Student: The target is an acylphosphatase from a jawed vertebrate: MKAKTALFQTLFLYLLLLKATTMSEELLSVDYEVYGKVQGVFFRKYTQSEGKKLGLVGWVQNTPAGTVQGQLQGPASKVKQMQEWLRTTGSPQSRIIKAEFNNEKTIENLDFKDFKVAR

The starting binder is a nanobody, numbered sequentially along its chain: EVQLVESGGGLVQAGGSLRLSCAASGSTSDIYLMGWYRQAPGKQRVVVASITPRGRTAYSNSVKGRFTISRDNAKNTVYLQMNSLKPEDTAVYYCWLFTESNTQYWGQGTQVTVSS

Co-folded model of the target and the binder:
Amino acid sequence: MKAKTALFQTLFLYLLLLKATTMSEELLSVDYEVYGKVQGVFFRKYTQSEGKKLGLVGWVQNTPAGTVQGQLQGPASKVKQMQEWLRTTGSPQSRIIKAEFNNEKTIENLDFKDFKVAR
Amino acid sequence: EVQLVESGGGLVQAGGSLRLSCAASGSTSDIYLMGWYRQAPGKQRVVVASITPRGRTAYSNSVKGRFTISRDNAKNTVYLQMNSLKPEDTAVYYCWLFTESNTQYWGQGTQVTVSS
């Protein structure tokens, strides 16, 4: 009874540690588009800076529709932090109405080596 | 300098198919990302699909399962296979790309009209 309980607790802790490690190594890719006063306010530069700070790769552009869009890739926890930044913060002079996210998926390999601003 | 030329647009009945092509020429050795956008009458230009150099694709929700983007790196050409077309797919379709030097380019557009 006690030996089976100790083995189960040890295996359970090991599985929790393994699961946590696996989740921290999971890479995500997500597409984004940000609506509001997001052009002419250095939004792309701040997006690049924040993405690099979080260790993310991808790209950002201004669209003809007046939005900012791109792709983000990296560790899942960092992608989620970047999504929150895009929803709530942005550049100092921006005013975000909404951020949309699409094509969120787990990836095995990054598609980009940097975080680029399309000009 | 990069030049983009779209082709393959036209008139098609609902449920039909079209294949768009976009050939990139000029300084094309450093293409970073390619894709398609569309602009319906009275609407904003929105993303349809994109493809990375490794071949990873992404689609808008409105076209998933119906459209397929692909590329031929040797020809610097991107394709959009459009199946099960609907009247709401009617738009001018623009080829787009973005280079390692951070410059983006747009094509002139090709009209796709889907009749009911």

Where do they meet?

Tutor: The nanobody's three CDR loops and part of its framework cover target strands carrying Trp59, Gln61, Gln69 and Gln71, and loops including the stretch from Asn103 to Arg119. Every structure and outcome here is a computed prediction, and none comes from an assay.

Student: Binder Asn102, in CDR3, touches target Val117 and pairs backbones with Arg119. Characterise the effect of p.Asn102Glu.

Tutor: Favourable: predicted binding improves, and this becomes the working design. Glutamate keeps those contacts and adds, on the target, packing against Lys116, a hydrogen bond to Val117's backbone and a salt bridge with Arg119. A long acidic side chain probably suits this basic patch.

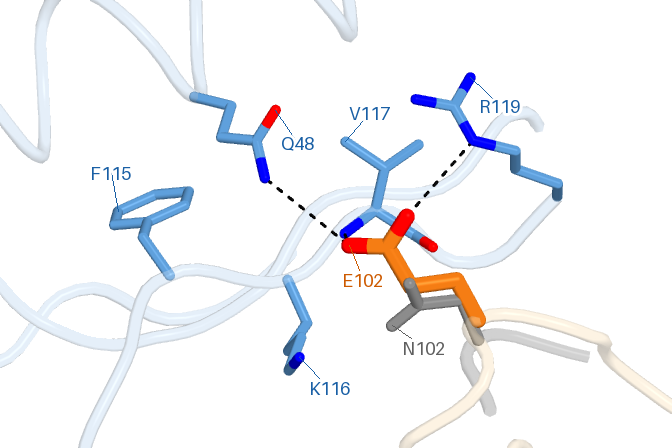
p.Asn102Glu near target Lys116, Val117 and Arg119, with the old side chain gray, the new one orange and target residues blue. The close-ups each come from a single predicted structure, whose polar contacts are dashed; the description keeps to bonds found in a majority of the models.

Student: Binder Thr52, in CDR2, rests against target Asp111 and Phe112. How does binding shift, if at all, with p.Thr52Leu?

Tutor: The prediction shifts sharply downward. Leucine touches the same pair, but binder Tyr32 loses its contact with target Trp59 and its hydrogen bonds to the Gly58 and Asp114 backbones. The extra bulk may displace the neighbouring loop.

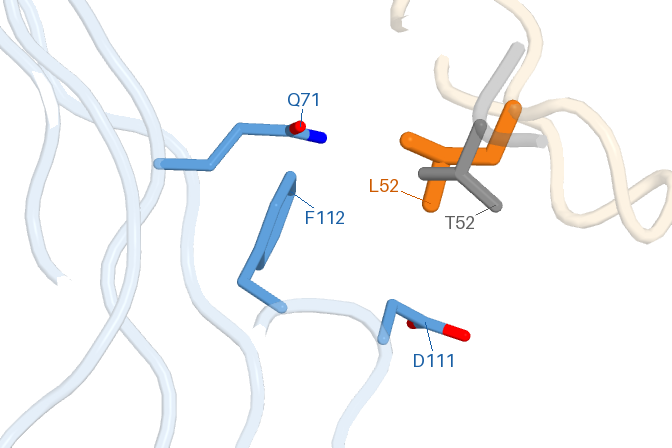
p.Thr52Leu beside target Asp111 and Phe112.

Student: Binder Leu33, in CDR1, lies against target Trp59. Does p.Leu33Pro gain or lose affinity relative to the working design?

Tutor: It loses much of its predicted affinity, and no reliable bound arrangement emerges. Proline restricts the backbone and lacks an amide hydrogen, so it may distort the loop.

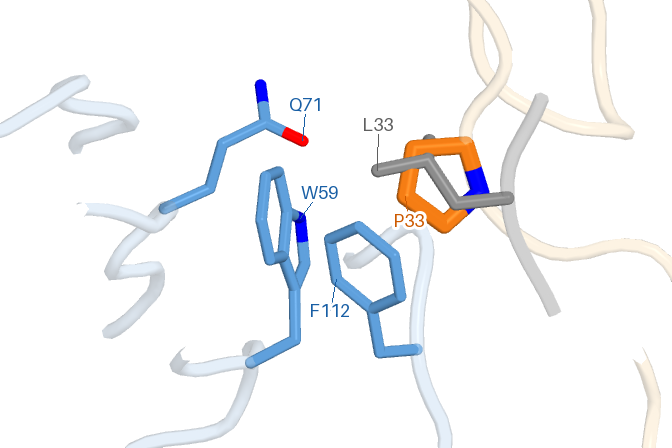
p.Leu33Pro near target Trp59 and Phe112.

Student: What is the effect of p.Leu33Asp, at that same contact with target Trp59?

Tutor: Very unfavourable: modelled binding suffers, and the complex is again uncertain. Burying a charge against an aromatic ring is probably costly.

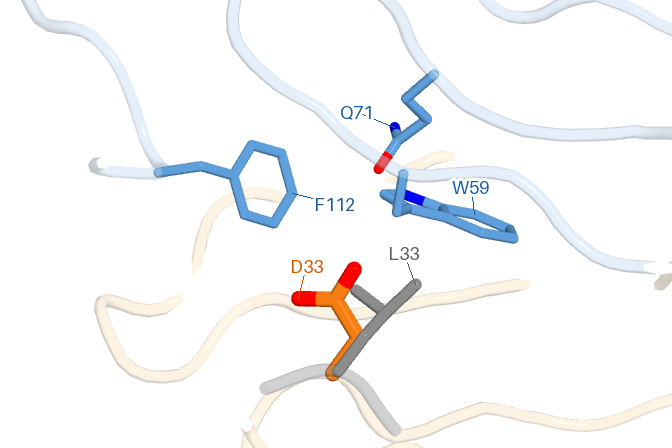
p.Leu33Asp laid onto the working design's pose, near target Trp59 and Phe112.

Student: Binder Tyr59, in CDR2, hydrogen-bonds through its backbone to target Asn103. Does binding shift with p.Tyr59Glu?

Tutor: It isn't predicted to shift appreciably, so tyrosine stays. Glutamate makes the same backbone bond, which suggests the ring contributes little.

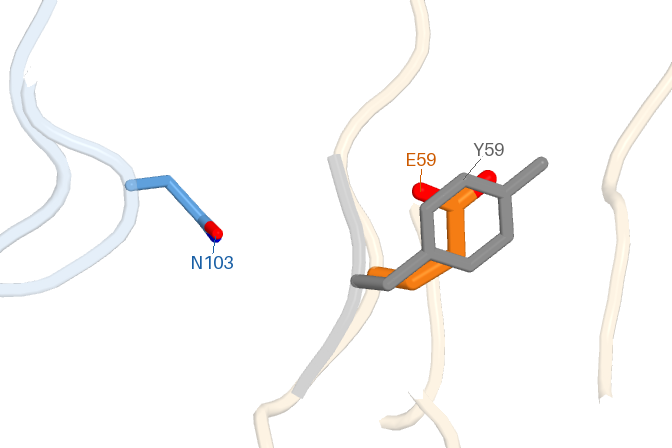
p.Tyr59Glu beside target Asn103.

Student: Back at binder Thr52, against target Asp111 and Phe112, does p.Thr52Tyr gain or lose affinity?

Tutor: It loses heavily in the prediction, with no dependable placement on the target. Together with leucine, this suggests there is little room here.

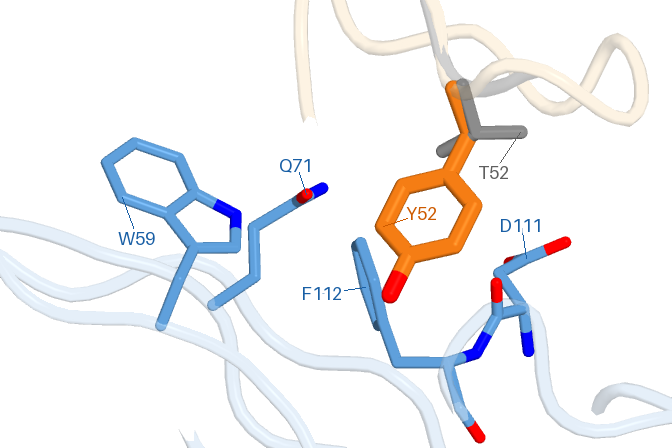
p.Thr52Tyr laid onto the working design's pose, near target Asp111 and Phe112.

Student: Binder Arg54, in CDR2, leans on target Asp111. Characterise p.Arg54Gly.

Tutor: Neutral: expected binding is essentially unaltered, and arginine is kept. Glycine makes no lasting contact, so the arginine seems dispensable despite its acidic neighbour.

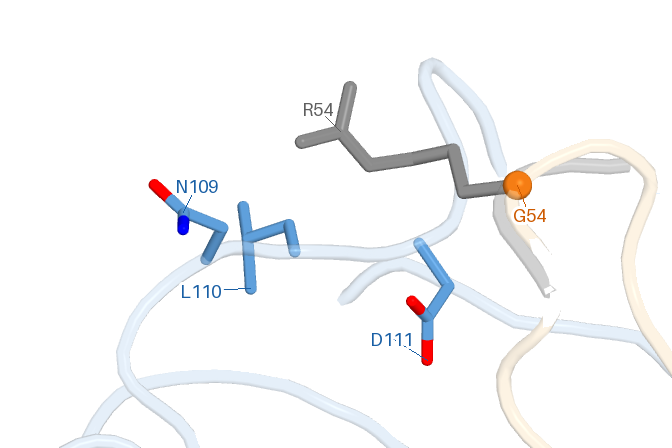
p.Arg54Gly near target Leu110 and Asp111.

Student: How does binding shift with p.Tyr59Met, where the binder's backbone bonds to target Asn103?

Tutor: Hardly at all in the model, so the working design stands. Methionine only grazes target Asn103, suggesting that even the backbone bond matters little.

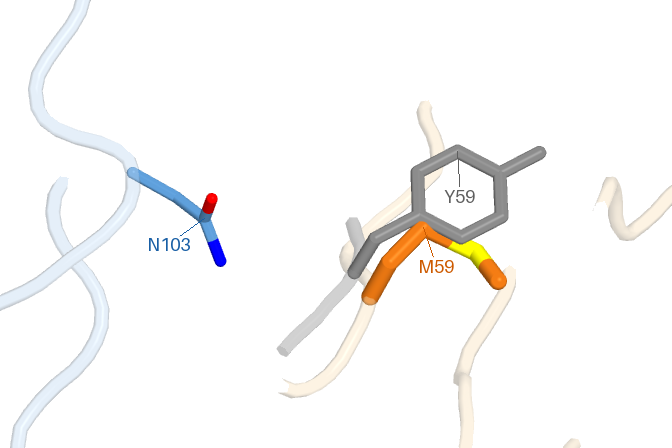
p.Tyr59Met beside target Asn103.

Student: Binder Glu102 engages target Lys116, Val117 and Arg119. Does p.Glu102Asp gain or lose affinity?

Tutor: It loses predicted affinity. Aspartate keeps the backbone pairing with target Arg119, but its salt bridge goes to Lys116 instead, and the Val117 contacts disappear. Binder Gln104 also loses a hydrogen bond to target Gln61. With the charge unchanged, the shorter reach is the likely cause.

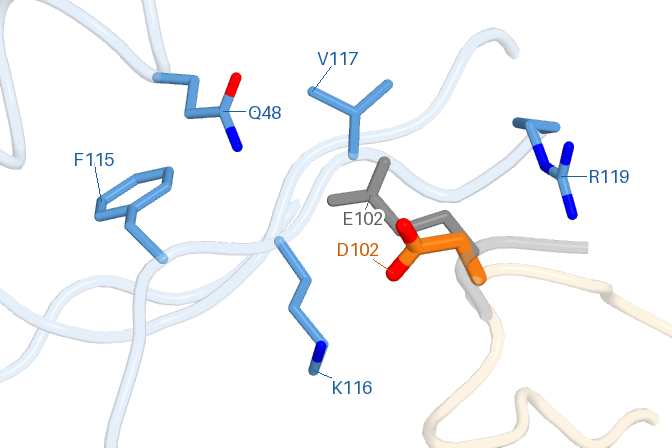
p.Glu102Asp among target Lys116, Val117 and Arg119.

Student: Binder Tyr32, in CDR1, touches target Trp59, Phe112 and Lys116 and hydrogen-bonds to the Gly58 and Asp114 backbones. What is the effect of p.Tyr32Asn?

Tutor: Strongly unfavourable: computed binding suffers, and no convincing complex forms. Asparagine can hydrogen-bond, but probably lacks the length and flat surface to bridge those residues.

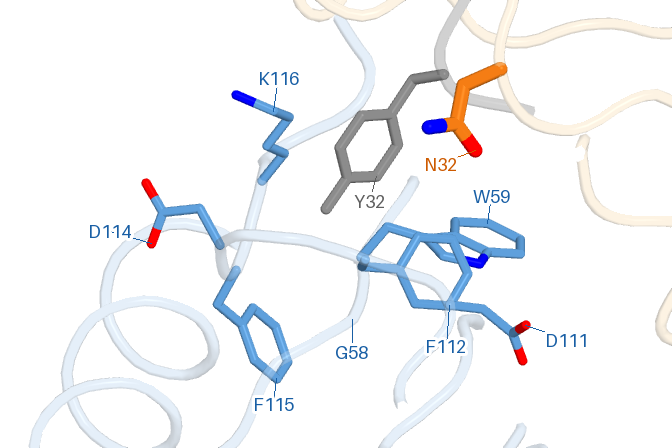
p.Tyr32Asn near target Gly58, Trp59, Phe112, Asp114 and Lys116.

Student: Can you tell me how binding shifts with p.Leu33Phe, where the binder's leucine meets target Trp59?

Tutor: It shifts downward in the prediction. Phenylalanine reaches both target Trp59 and Phe112. Binder Tyr37 gains packing against target Gln69 and binder Arg54 bonds to target Leu110's backbone, while binder Asn61 loses its hydrogen bond to target Asn102. These contacts don't readily explain the decline, though a rigid ring may fit awkwardly.

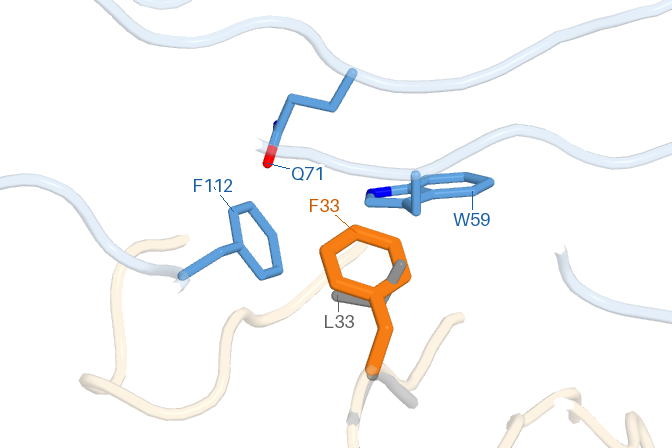
p.Leu33Phe beside target Trp59 and Phe112.

Student: Does p.Glu102Tyr, replacing the binder's salt bridge to target Arg119, gain or lose affinity?

Tutor: It is expected to lose a great deal. Tyrosine touches target Lys116 and keeps the backbone pairing with Arg119, but the salt bridge and Val117 contacts go. A neutral ring apparently cannot replace the carboxylate.

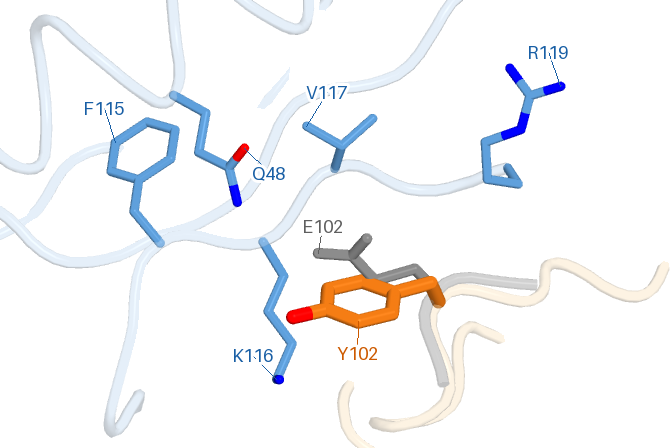
p.Glu102Tyr among target Lys116, Val117 and Arg119.

Student: Characterise p.Leu33Ile, again at the binder's contact with target Trp59.

Tutor: Favourable: modelled binding improves, and isoleucine joins Glu102 in the working design. It still meets target Trp59, while binder Thr52 gains a hydrogen bond to target Asp111 and binder Gln104 loses one to target Gln61. A subtly better hydrophobic fit is plausible, but the contacts don't settle it.

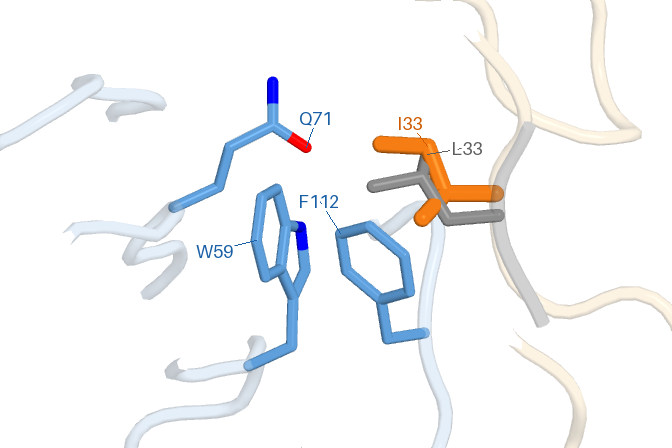
p.Leu33Ile beside target Trp59 and Phe112.

Student: How does binding shift with p.Glu102Val, where the binder's glutamate meets target Lys116, Val117 and Arg119?

Tutor: Steeply downward, by prediction. Valine touches all three and keeps the backbone pairing, but loses the salt bridge and the hydrogen bond to target Val117. Binder Ile33 and Gln104 pick up target Phe112 and Gln61 respectively, yet binder Tyr32 lets go of target Gly58, Trp59 and Asp114. Packing alone seems insufficient at this basic patch.

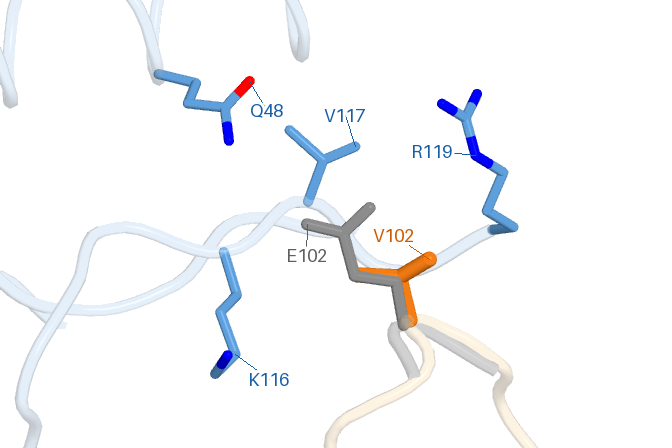
p.Glu102Val among target Lys116, Val117 and Arg119.

Student: Binder Ile33 now sits against target Trp59. Does p.Ile33Met gain or lose affinity?

Tutor: Neither; predicted affinity is roughly conserved, and isoleucine stays. Methionine reaches target Trp59 and Phe112. Binder Thr52 loses its Asp111 hydrogen bond and Phe112 contact on the target, and binder Arg54 parts from target Asn109. The flexible hydrophobic chain may offset those losses.

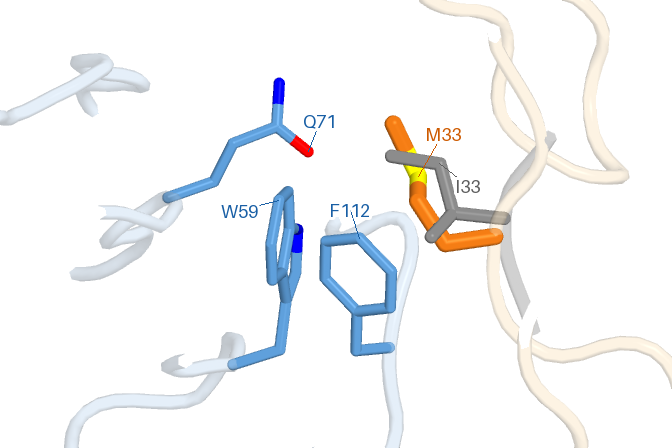
p.Ile33Met beside target Trp59 and Phe112.

Student: What is the effect of p.Tyr32Asp, where the binder's ring meets target Trp59, Phe112 and Lys116?

Tutor: Highly unfavourable: expected binding suffers, with no trustworthy pose. Like asparagine, aspartate is probably too short and polar to replace the ring, even with a lysine nearby.

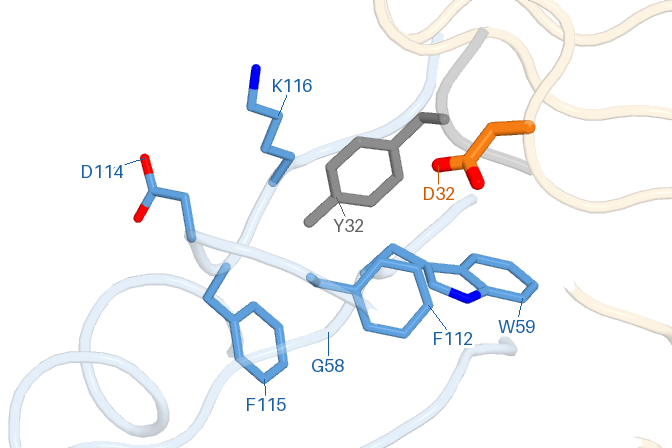
p.Tyr32Asp near target Trp59, Phe112, Asp114 and Lys116.

Student: Binder Gln104, in CDR3, touches target Ala118. Does binding shift with p.Gln104Phe?

Tutor: The prediction shifts far downward. Phenylalanine lies against target Gln61 instead, and binder Arg54 loses contact with target Asp111. A bulky nonpolar ring may sit poorly beside that polar amide, though the contacts hardly explain so large a drop.

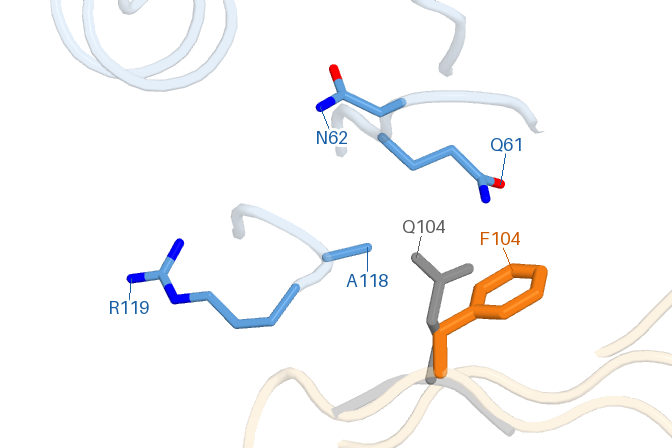
p.Gln104Phe near target Gln61 and Ala118.

Student: Binder Phe98, in CDR3, contacts target Trp59, Lys116, Val117 and Ala118. Does p.Phe98Leu gain or lose affinity?

Tutor: It gains predicted affinity and is carried forward. Leucine touches only target Trp59 and Ala118, and binder Glu100 loses its salt bridge to target Lys116. However, binder Tyr32, Ile33 and Val47 gain contacts with target Gly58, Phe112 and Gln69 respectively. The smaller side chain may let the surfaces settle closer.

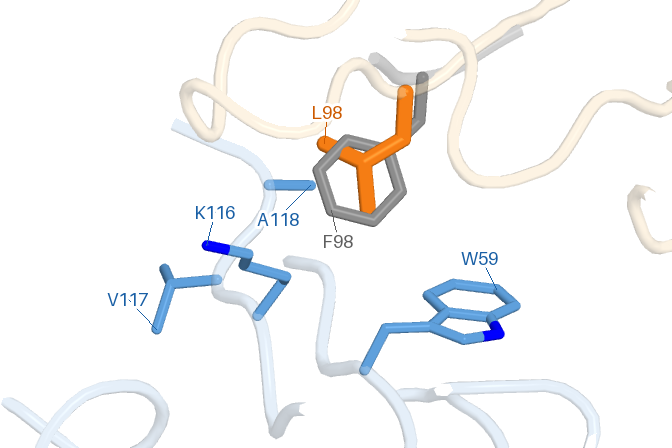
p.Phe98Leu near target Trp59, Lys116, Val117 and Ala118.

Student: Which design is best overall?

Tutor: The one combining p.Leu33Ile, p.Phe98Leu and p.Asn102Glu. It has a confidently modelled interface and is predicted to bind far better than the start.

Its sequence is: EVQLVESGGGLVQAGGSLRLSCAASGSTSDIYIMGWYRQAPGKQRVVVASITPRGRTAYSNSVKGRFTISRDNAKNTVYLQMNSLKPEDTAVYYCWLLTESETQYWGQGTQVTVSS

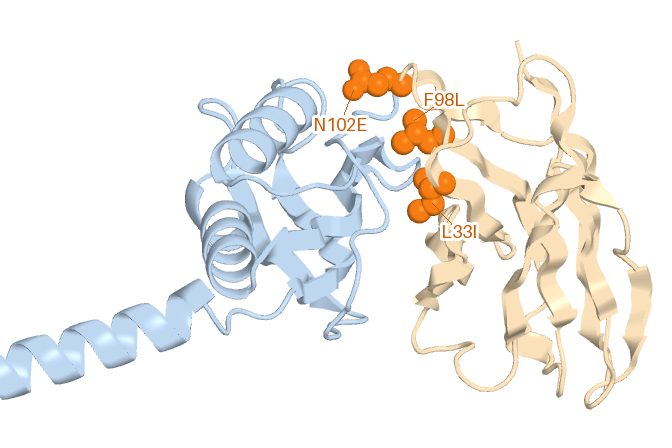
The final complex, with the target pale blue, the binder pale orange and the side chains that differ from the start as orange spheres.

Student: So what does this target want from a binder?

Tutor: Around target Trp59 and Phe112, the predictions favor tyrosine at binder position 32, isoleucine or methionine at 33, and leucine over phenylalanine at 98. They favor glutamate at binder 102, with both the charge and the reach to engage target Arg119. They also favor keeping the binder's small Thr52 and polar Gln104, while its positions 54 and 59 tolerate the changes tried.

Binder Tyr37, Arg56 and Trp96 meet target Gln61, Asp111 and Trp59 respectively, but no mutant tests their importance.

The predictions disfavor short polar residues at binder 32; proline, aspartate or phenylalanine at 33; bulk at 52; shorter or uncharged replacements at 102; and phenylalanine at 104. Fit appears to matter more than simply touching more of the target.